Designing a minibinder against an OsmC family peroxiredoxin

The target, an OsmC family peroxiredoxin from Actinophytocola: MANSTTRTVEVAVDPGEALFDAADEHGHHVHMDLGGKIGRPNGRAVAARDLLLMALAGCSGASFVAELRRRGKVPRALHVTVTGAPATTRPAVFRAIAMHLAVSGDDLDEESLTAAAHACHGDCSVHATLSHVADITTTYEVVGAPLPTGGRS

The starting binder, 89 residues long: SKEKEEAIQQLIQELADSDIEDLDEQRAIGVEILNKISDNFAYLSKDTKLYKQALDNIENAKSKHTVVAILTQMLKIAAKREAEAEARQ

The site is mainly a face of the target's strands, including T81, T83, A96, A98, H100 and the stretch from D135 to E141, with E110 on a nearby helix. The binder lays its third and fourth helices against it. Every structure and binding effect here is computed, and none is measured. Each variant makes its changes to the working design, the best binder so far, which at first is the starting sequence.

Is the I77Y/R81H variant predicted to bind worse than the working design?

Result: Yes, it is worse. Both positions lie in the binder's fourth helix. I77 rests against the target's H100, and tyrosine keeps that contact while hydrogen bonding to H100 and E141. However, histidine gives up R81's salt bridge to E141, and the binder's Q73 and M74 lose some packing. The new bonds apparently do not repay those losses.

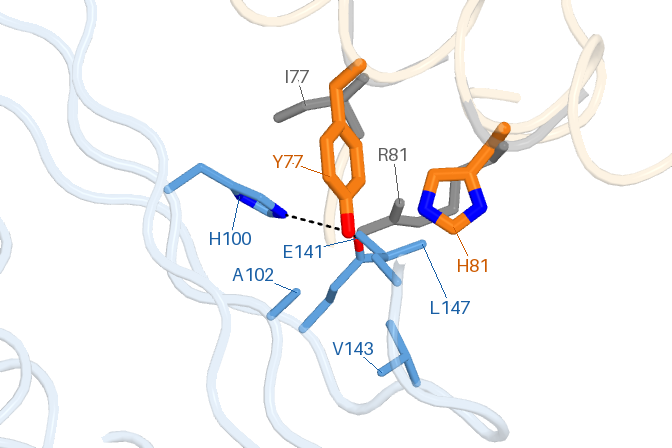
I77Y/R81H near the target's H100 and E141, with old side chains in gray, new ones in orange and target residues in blue. Only one of the repeated predictions is pictured each time, with dashes for its possible hydrogen bonds; a bond that most other predictions lack is treated as absent in the text.

True or false: Q73N/K80F would raise the binder's predicted affinity.

Result: True, it goes up, and this becomes the working design. In the fourth helix, the shorter asparagine keeps glutamine's hydrogen bonds to the target's T83 and the backbone of T81 and A98, though it no longer packs against M99 or H100. The binder's I70 gains contact with T137. Neither residue at position 80 touches the target steadily. A more compact amide may fit the strands better, but neither change is tested alone.

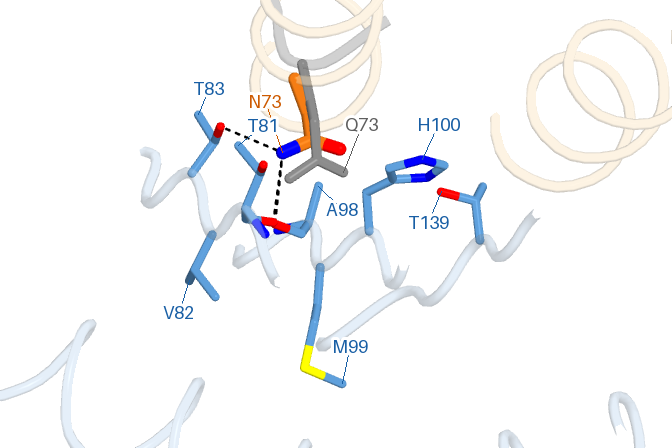
Q73N beside the target's T81, T83 and A98.

Does M74S/I77H leave modelled binding unchanged?

Result: No, it goes down. The binder's M74, in the fourth helix, lies against the target's T139, while the small serine makes no lasting contact. Histidine at 77 hydrogen bonds to H100 and E141 but loses isoleucine's contact with T81. Trading nonpolar packing for polar groups is a plausible cost.

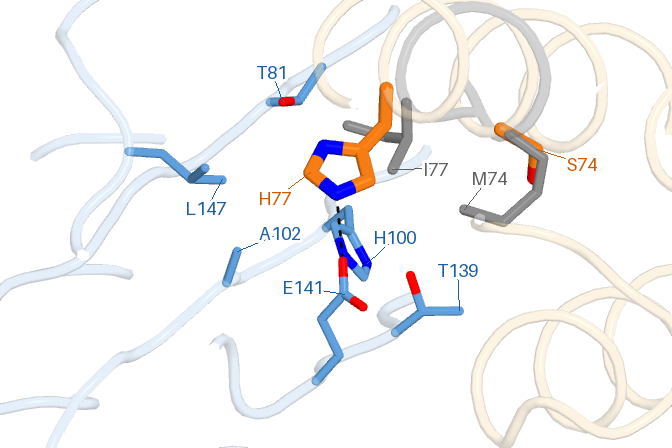
M74S/I77H near the target's T81, H100, T139 and E141.

How does K62L/N73D rate in the predictions: helps, hurts or neutral?

Result: It hurts badly, and the binder can no longer be placed reliably on the target. Its K62, in a loop, only grazes the target's D135, whereas N73 bonds to the backbone of T81 and A98. Aspartate lacks the amide's hydrogen bond donor and would put a charge against the strands. That makes N73D the likelier cause, though K62L may contribute.

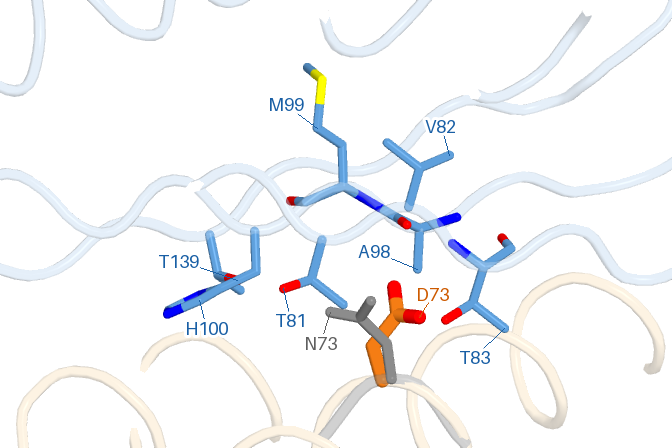
N73D laid onto the earlier design's pose, by the target's T81, T83 and A98.

Is Y43E/I70V expected to bind worse than the working design?

Result: No, it is about equivalent, and the working design stays. The binder's loop residue Y43 packs and hydrogen bonds against the target's E141, and glutamate drops that contact. In the fourth helix, valine still meets T137 as isoleucine does, and the binder's N57 now touches T137 too. The tyrosine seems dispensable at this stage.

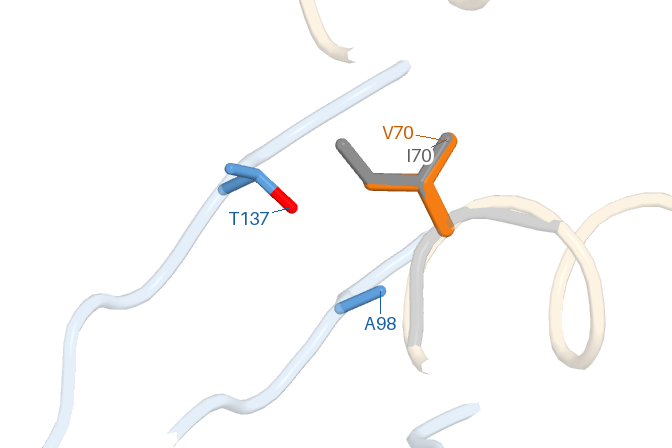
I70V beside the target's A98 and T137.

True or false: L50A/H65F would boost computed affinity.

Result: True, it rises, and both changes are carried forward. In the fourth helix, H65 touches only the target's R95, while phenylalanine also covers P86 and A87, nonpolar neighbors that suit its ring. In the third helix, alanine gives up leucine's packing against H100 and T139, but sits against E141 and bonds to it through the binder's backbone. The binder's Y43 now reaches H100 and V143, perhaps using the freed space. These gains seem to outweigh losing the R81 salt bridge and M74's contact with T139.

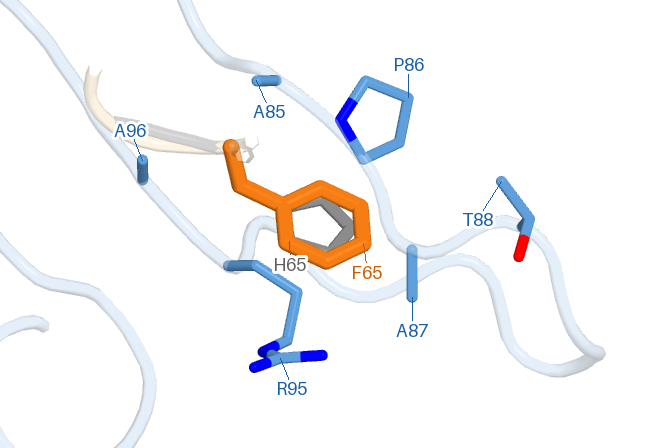
H65F beside the target's P86, A87 and R95.

Does A54F/I77K leave predicted binding where it is?

Result: No, it falls sharply. The binder's A54, in the third helix, scarcely reaches the target's T139, while phenylalanine presses against T139 and H100. Lysine at 77 still touches H100, and R81 regains its salt bridge. But Y43 loses its packing against H100 and V143, and the binder's K49 loses Y140. The ring may crowd this area, and a positive charge may be a poor substitute for isoleucine.

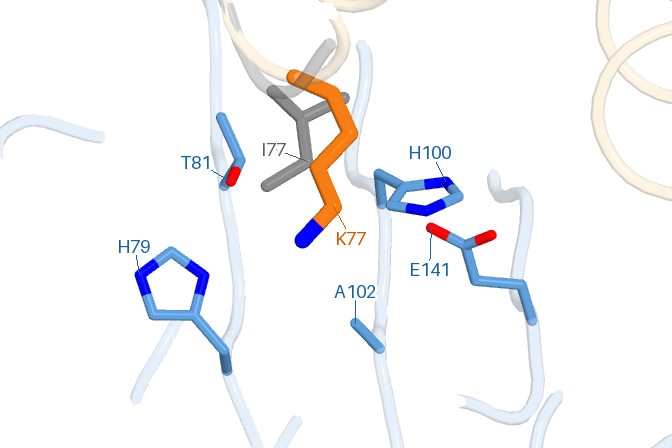
I77K near the target's T81, H100 and E141.

Rate K49E/F80L by modelled binding: helps, hurts or neutral?

Result: It hurts. The binder's K49, in the third helix, forms a salt bridge with the target's E110, lies along Y140 and bonds to E141 through its own backbone. Glutamate keeps none of this, and Y43 loses contacts too. Position 80 merely brushes H79 with either side chain, so the likely cause is a negative charge facing the target's glutamates.

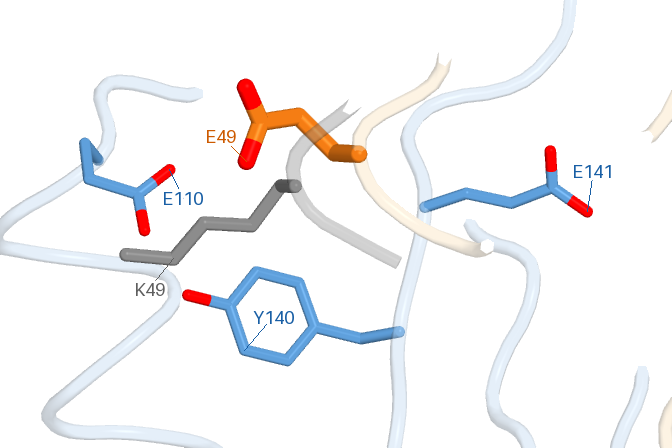
K49E near the target's E110, Y140 and E141.

Is F80R/R81F a worse predicted binder than the working design?

Result: No, it is better, and it becomes the working design. Before the swap, both fourth-helix residues only skim the target. Now F81 packs against the target's A102, V143 and L147, a hydrophobic patch well suited to its ring, and R80 lies along L147 and S153. The binder's E84 also reaches P148, and its R88 hydrogen bonds to the backbone of P146. Engaging the target's C-terminal tail probably accounts for the gain.

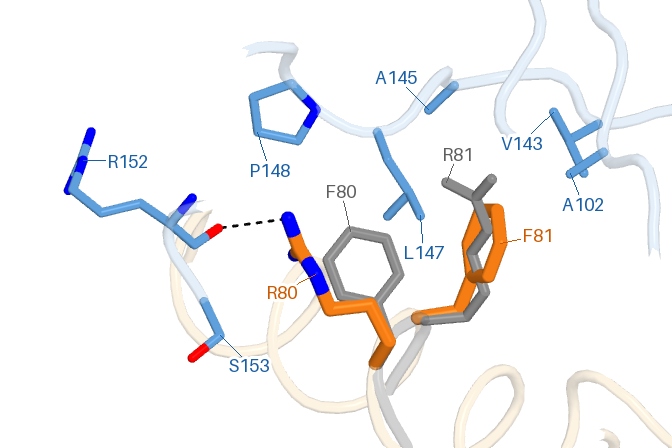
F80R/R81F among the target's A102, V143, L147 and S153.

True or false: Y43F/Q53L would improve expected affinity.

Result: False; it goes down. Without its hydroxyl, the ring at binder position 43 stays against the target's E141 and V143 but loses H100. In the third helix, leucine retains Q53's packing against T139 and Y140 but cannot make its hydrogen bond to the Y140 backbone. Both changes remove a polar anchor, so either could be responsible.

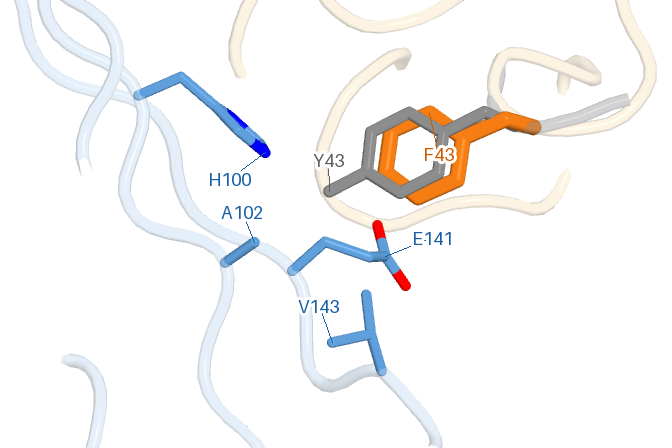
Y43F near the target's H100, E141 and V143.

Does Q53W/I77T leave computed binding unchanged?

Result: No, it drops steeply. Tryptophan at 53 also touches the target's T139 and Y140 without bonding to the backbone, and the binder's neighboring N57 loses its bond to the backbone of T138. Threonine at 77 stays against H100 and adds a hydrogen bond to T81. The drop may reflect a looser hold on this stretch of target backbone, a less hydrophobic position 77, or both.

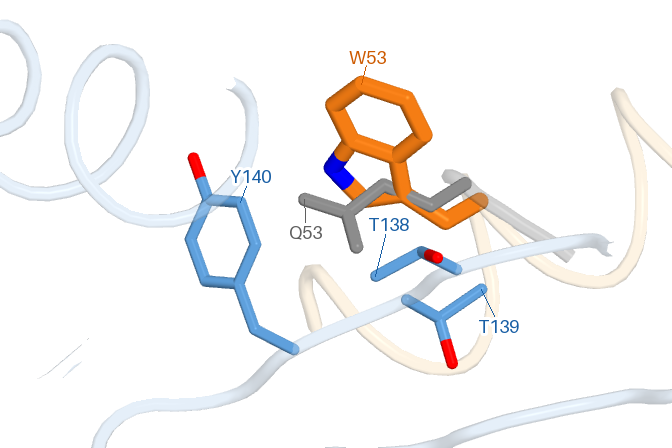
Q53W beside the target's T138, T139 and Y140.

Is K49R/F81L predicted to help, hurt or be neutral?

Result: It hurts. Arginine at 49 preserves lysine's contacts and adds a salt bridge to the target's E141. Leucine at 81, however, has no stable contact with the patch that phenylalanine covers, and the binder's R80, E84 and R88 lose contacts with the tail. This points toward F81L, suggesting that a smaller hydrophobic side chain is not enough.

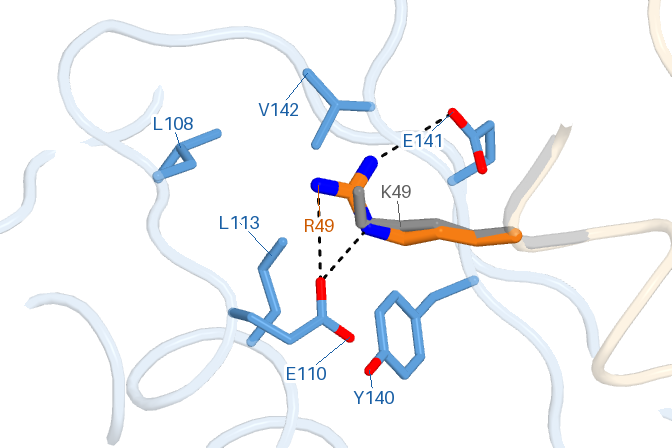
K49R near the target's E110, Y140 and E141.

Is N73T/I77K modelled as binding worse than the working design?

Result: Yes, much worse. Threonine at 73 keeps hydrogen bonds to the target's T83 and A98 backbone but loses the one to the T81 backbone. Lysine at 77 stays on H100 and forms a salt bridge with E141, while the binder's Y43 loses contact with both. The asparagine network may need to stay whole, and lysine may compete with the tyrosine.

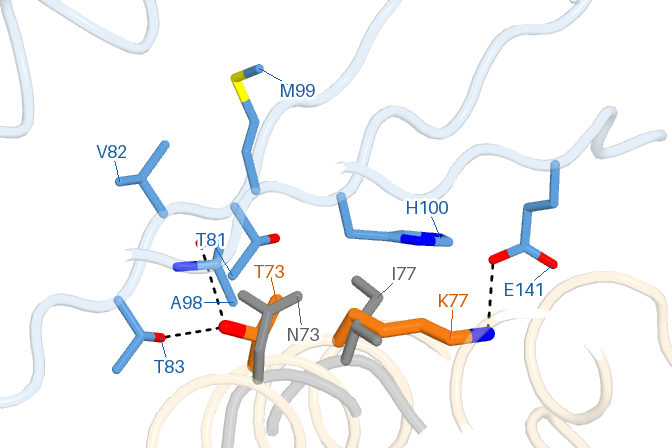
N73T/I77K near the target's T81, T83, A98, H100 and E141.

True or false: K49F/F81L would strengthen predicted binding.

Result: False; it weakens greatly. Phenylalanine at 49 retains only the packing against the target's Y140, losing the E110 salt bridge and the bond to E141. Leucine at 81 again misses the hydrophobic patch. K49R/F81L carries the same leucine and suffers less, which suggests that positive charge matters at 49.

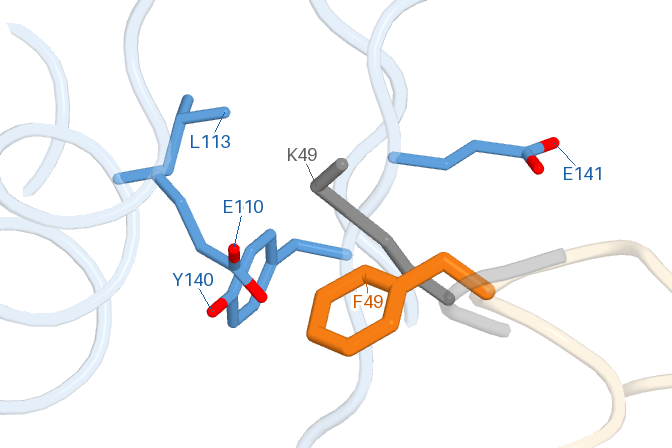
K49F near the target's E110, Y140 and E141.

Does F81D/E84L leave expected binding unchanged?

Result: No, it goes down a long way. Aspartate at 81 abandons the hydrophobic patch and brings a negative charge close to the target's E141, where repulsion is likely. A turn further along the helix, E84 packs against L147 and P148, but leucine hardly reaches L147 despite being more hydrophobic. The binder's Y43 also loses H100 and E141.

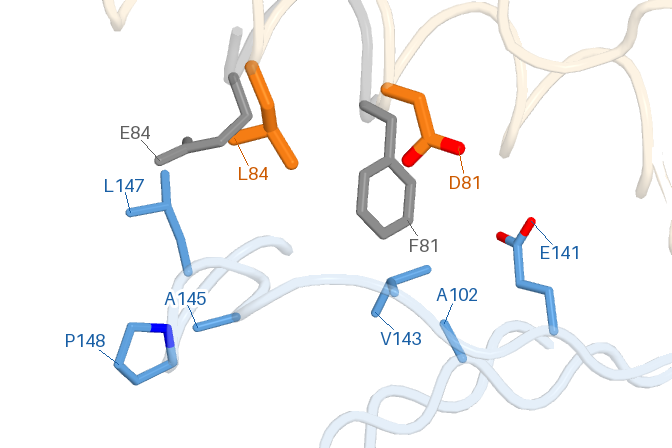
F81D/E84L near the target's E141, V143, L147 and P148.

Rate Y43D/A69D by computed binding: helps, hurts or neutral?

Result: It hurts severely, leaving no trustworthy model of the complex. The binder's Y43 covers the target's H100, E141 and V143, and its A69, in the fourth helix, sits against A96. Aspartates would put charge near E141 and into that small nonpolar contact. The earlier tolerance of Y43E casts suspicion on A69D, although the tyrosine has since gained contacts.

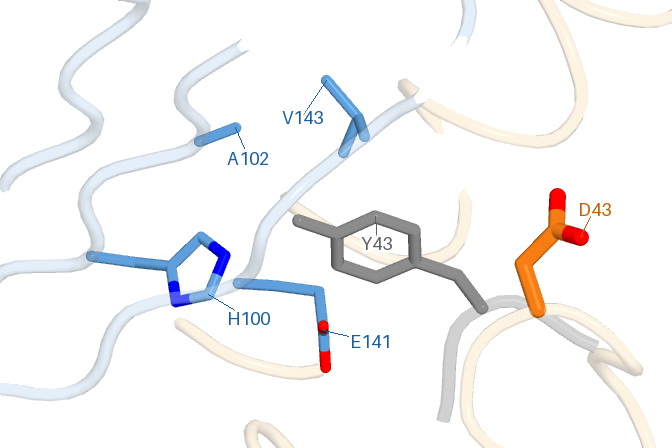
Y43D laid onto the earlier design's pose, near the target's H100, E141 and V143.

Is M74L/F81Y predicted to bind worse than the working design?

Result: Yes, it is worse. Leucine at 74 touches the target's H100 just as methionine now does, and tyrosine at 81 meets the same A102, V143 and L147 as phenylalanine. The contacts do not explain the loss.

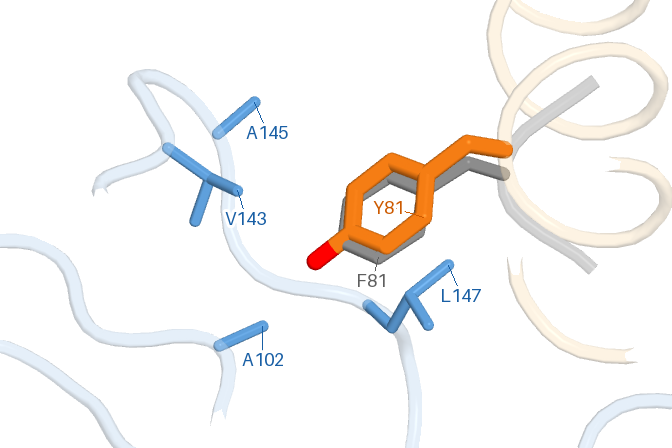
F81Y beside the target's A102, V143 and L147.

The best design overall is the one reached with F80R/R81F. It differs from the start by L50A/H65F/Q73N/K80R/R81F and is predicted to bind far better, with a confidently modelled interface.

Its sequence: SKEKEEAIQQLIQELADSDIEDLDEQRAIGVEILNKISDNFAYLSKDTKAYKQALDNIENAKSKFTVVAILTNMLKIAARFEAEAEARQ

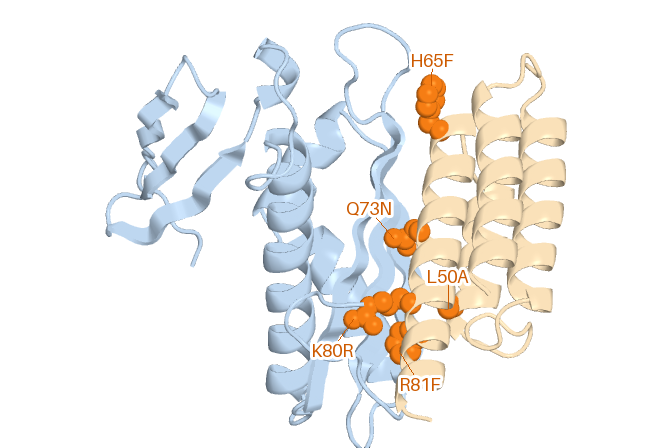
The final complex, with the target in pale blue, the binder in pale orange and side chains that differ from the start as orange spheres.

What does this target want from a binder? The predictions favor amides that hydrogen bond to its strand backbones: N73 to the target's T81 and A98, Q53 to Y140 and N57 to T138. They favor a positive side chain at binder position 49, facing E110, and phenylalanines at 65, over the target's P86, A87 and R95, and at 81, on A102, V143 and L147. The binder's R80, E84 and R88 extend the interface along the tail. Around the target's H100, the favored arrangement is tyrosine at 43, methionine at 74 and isoleucine at 77, with small residues at 50 and 54.

The predictions disfavor acidic side chains at binder positions 49, 69, 73 and 81, polar replacements for I77, and even leucine or tyrosine in place of F81. Because changes come in pairs, these preferences are inferences. An added hydrogen bond or salt bridge is no guarantee of better predicted binding when existing contacts are lost along the way.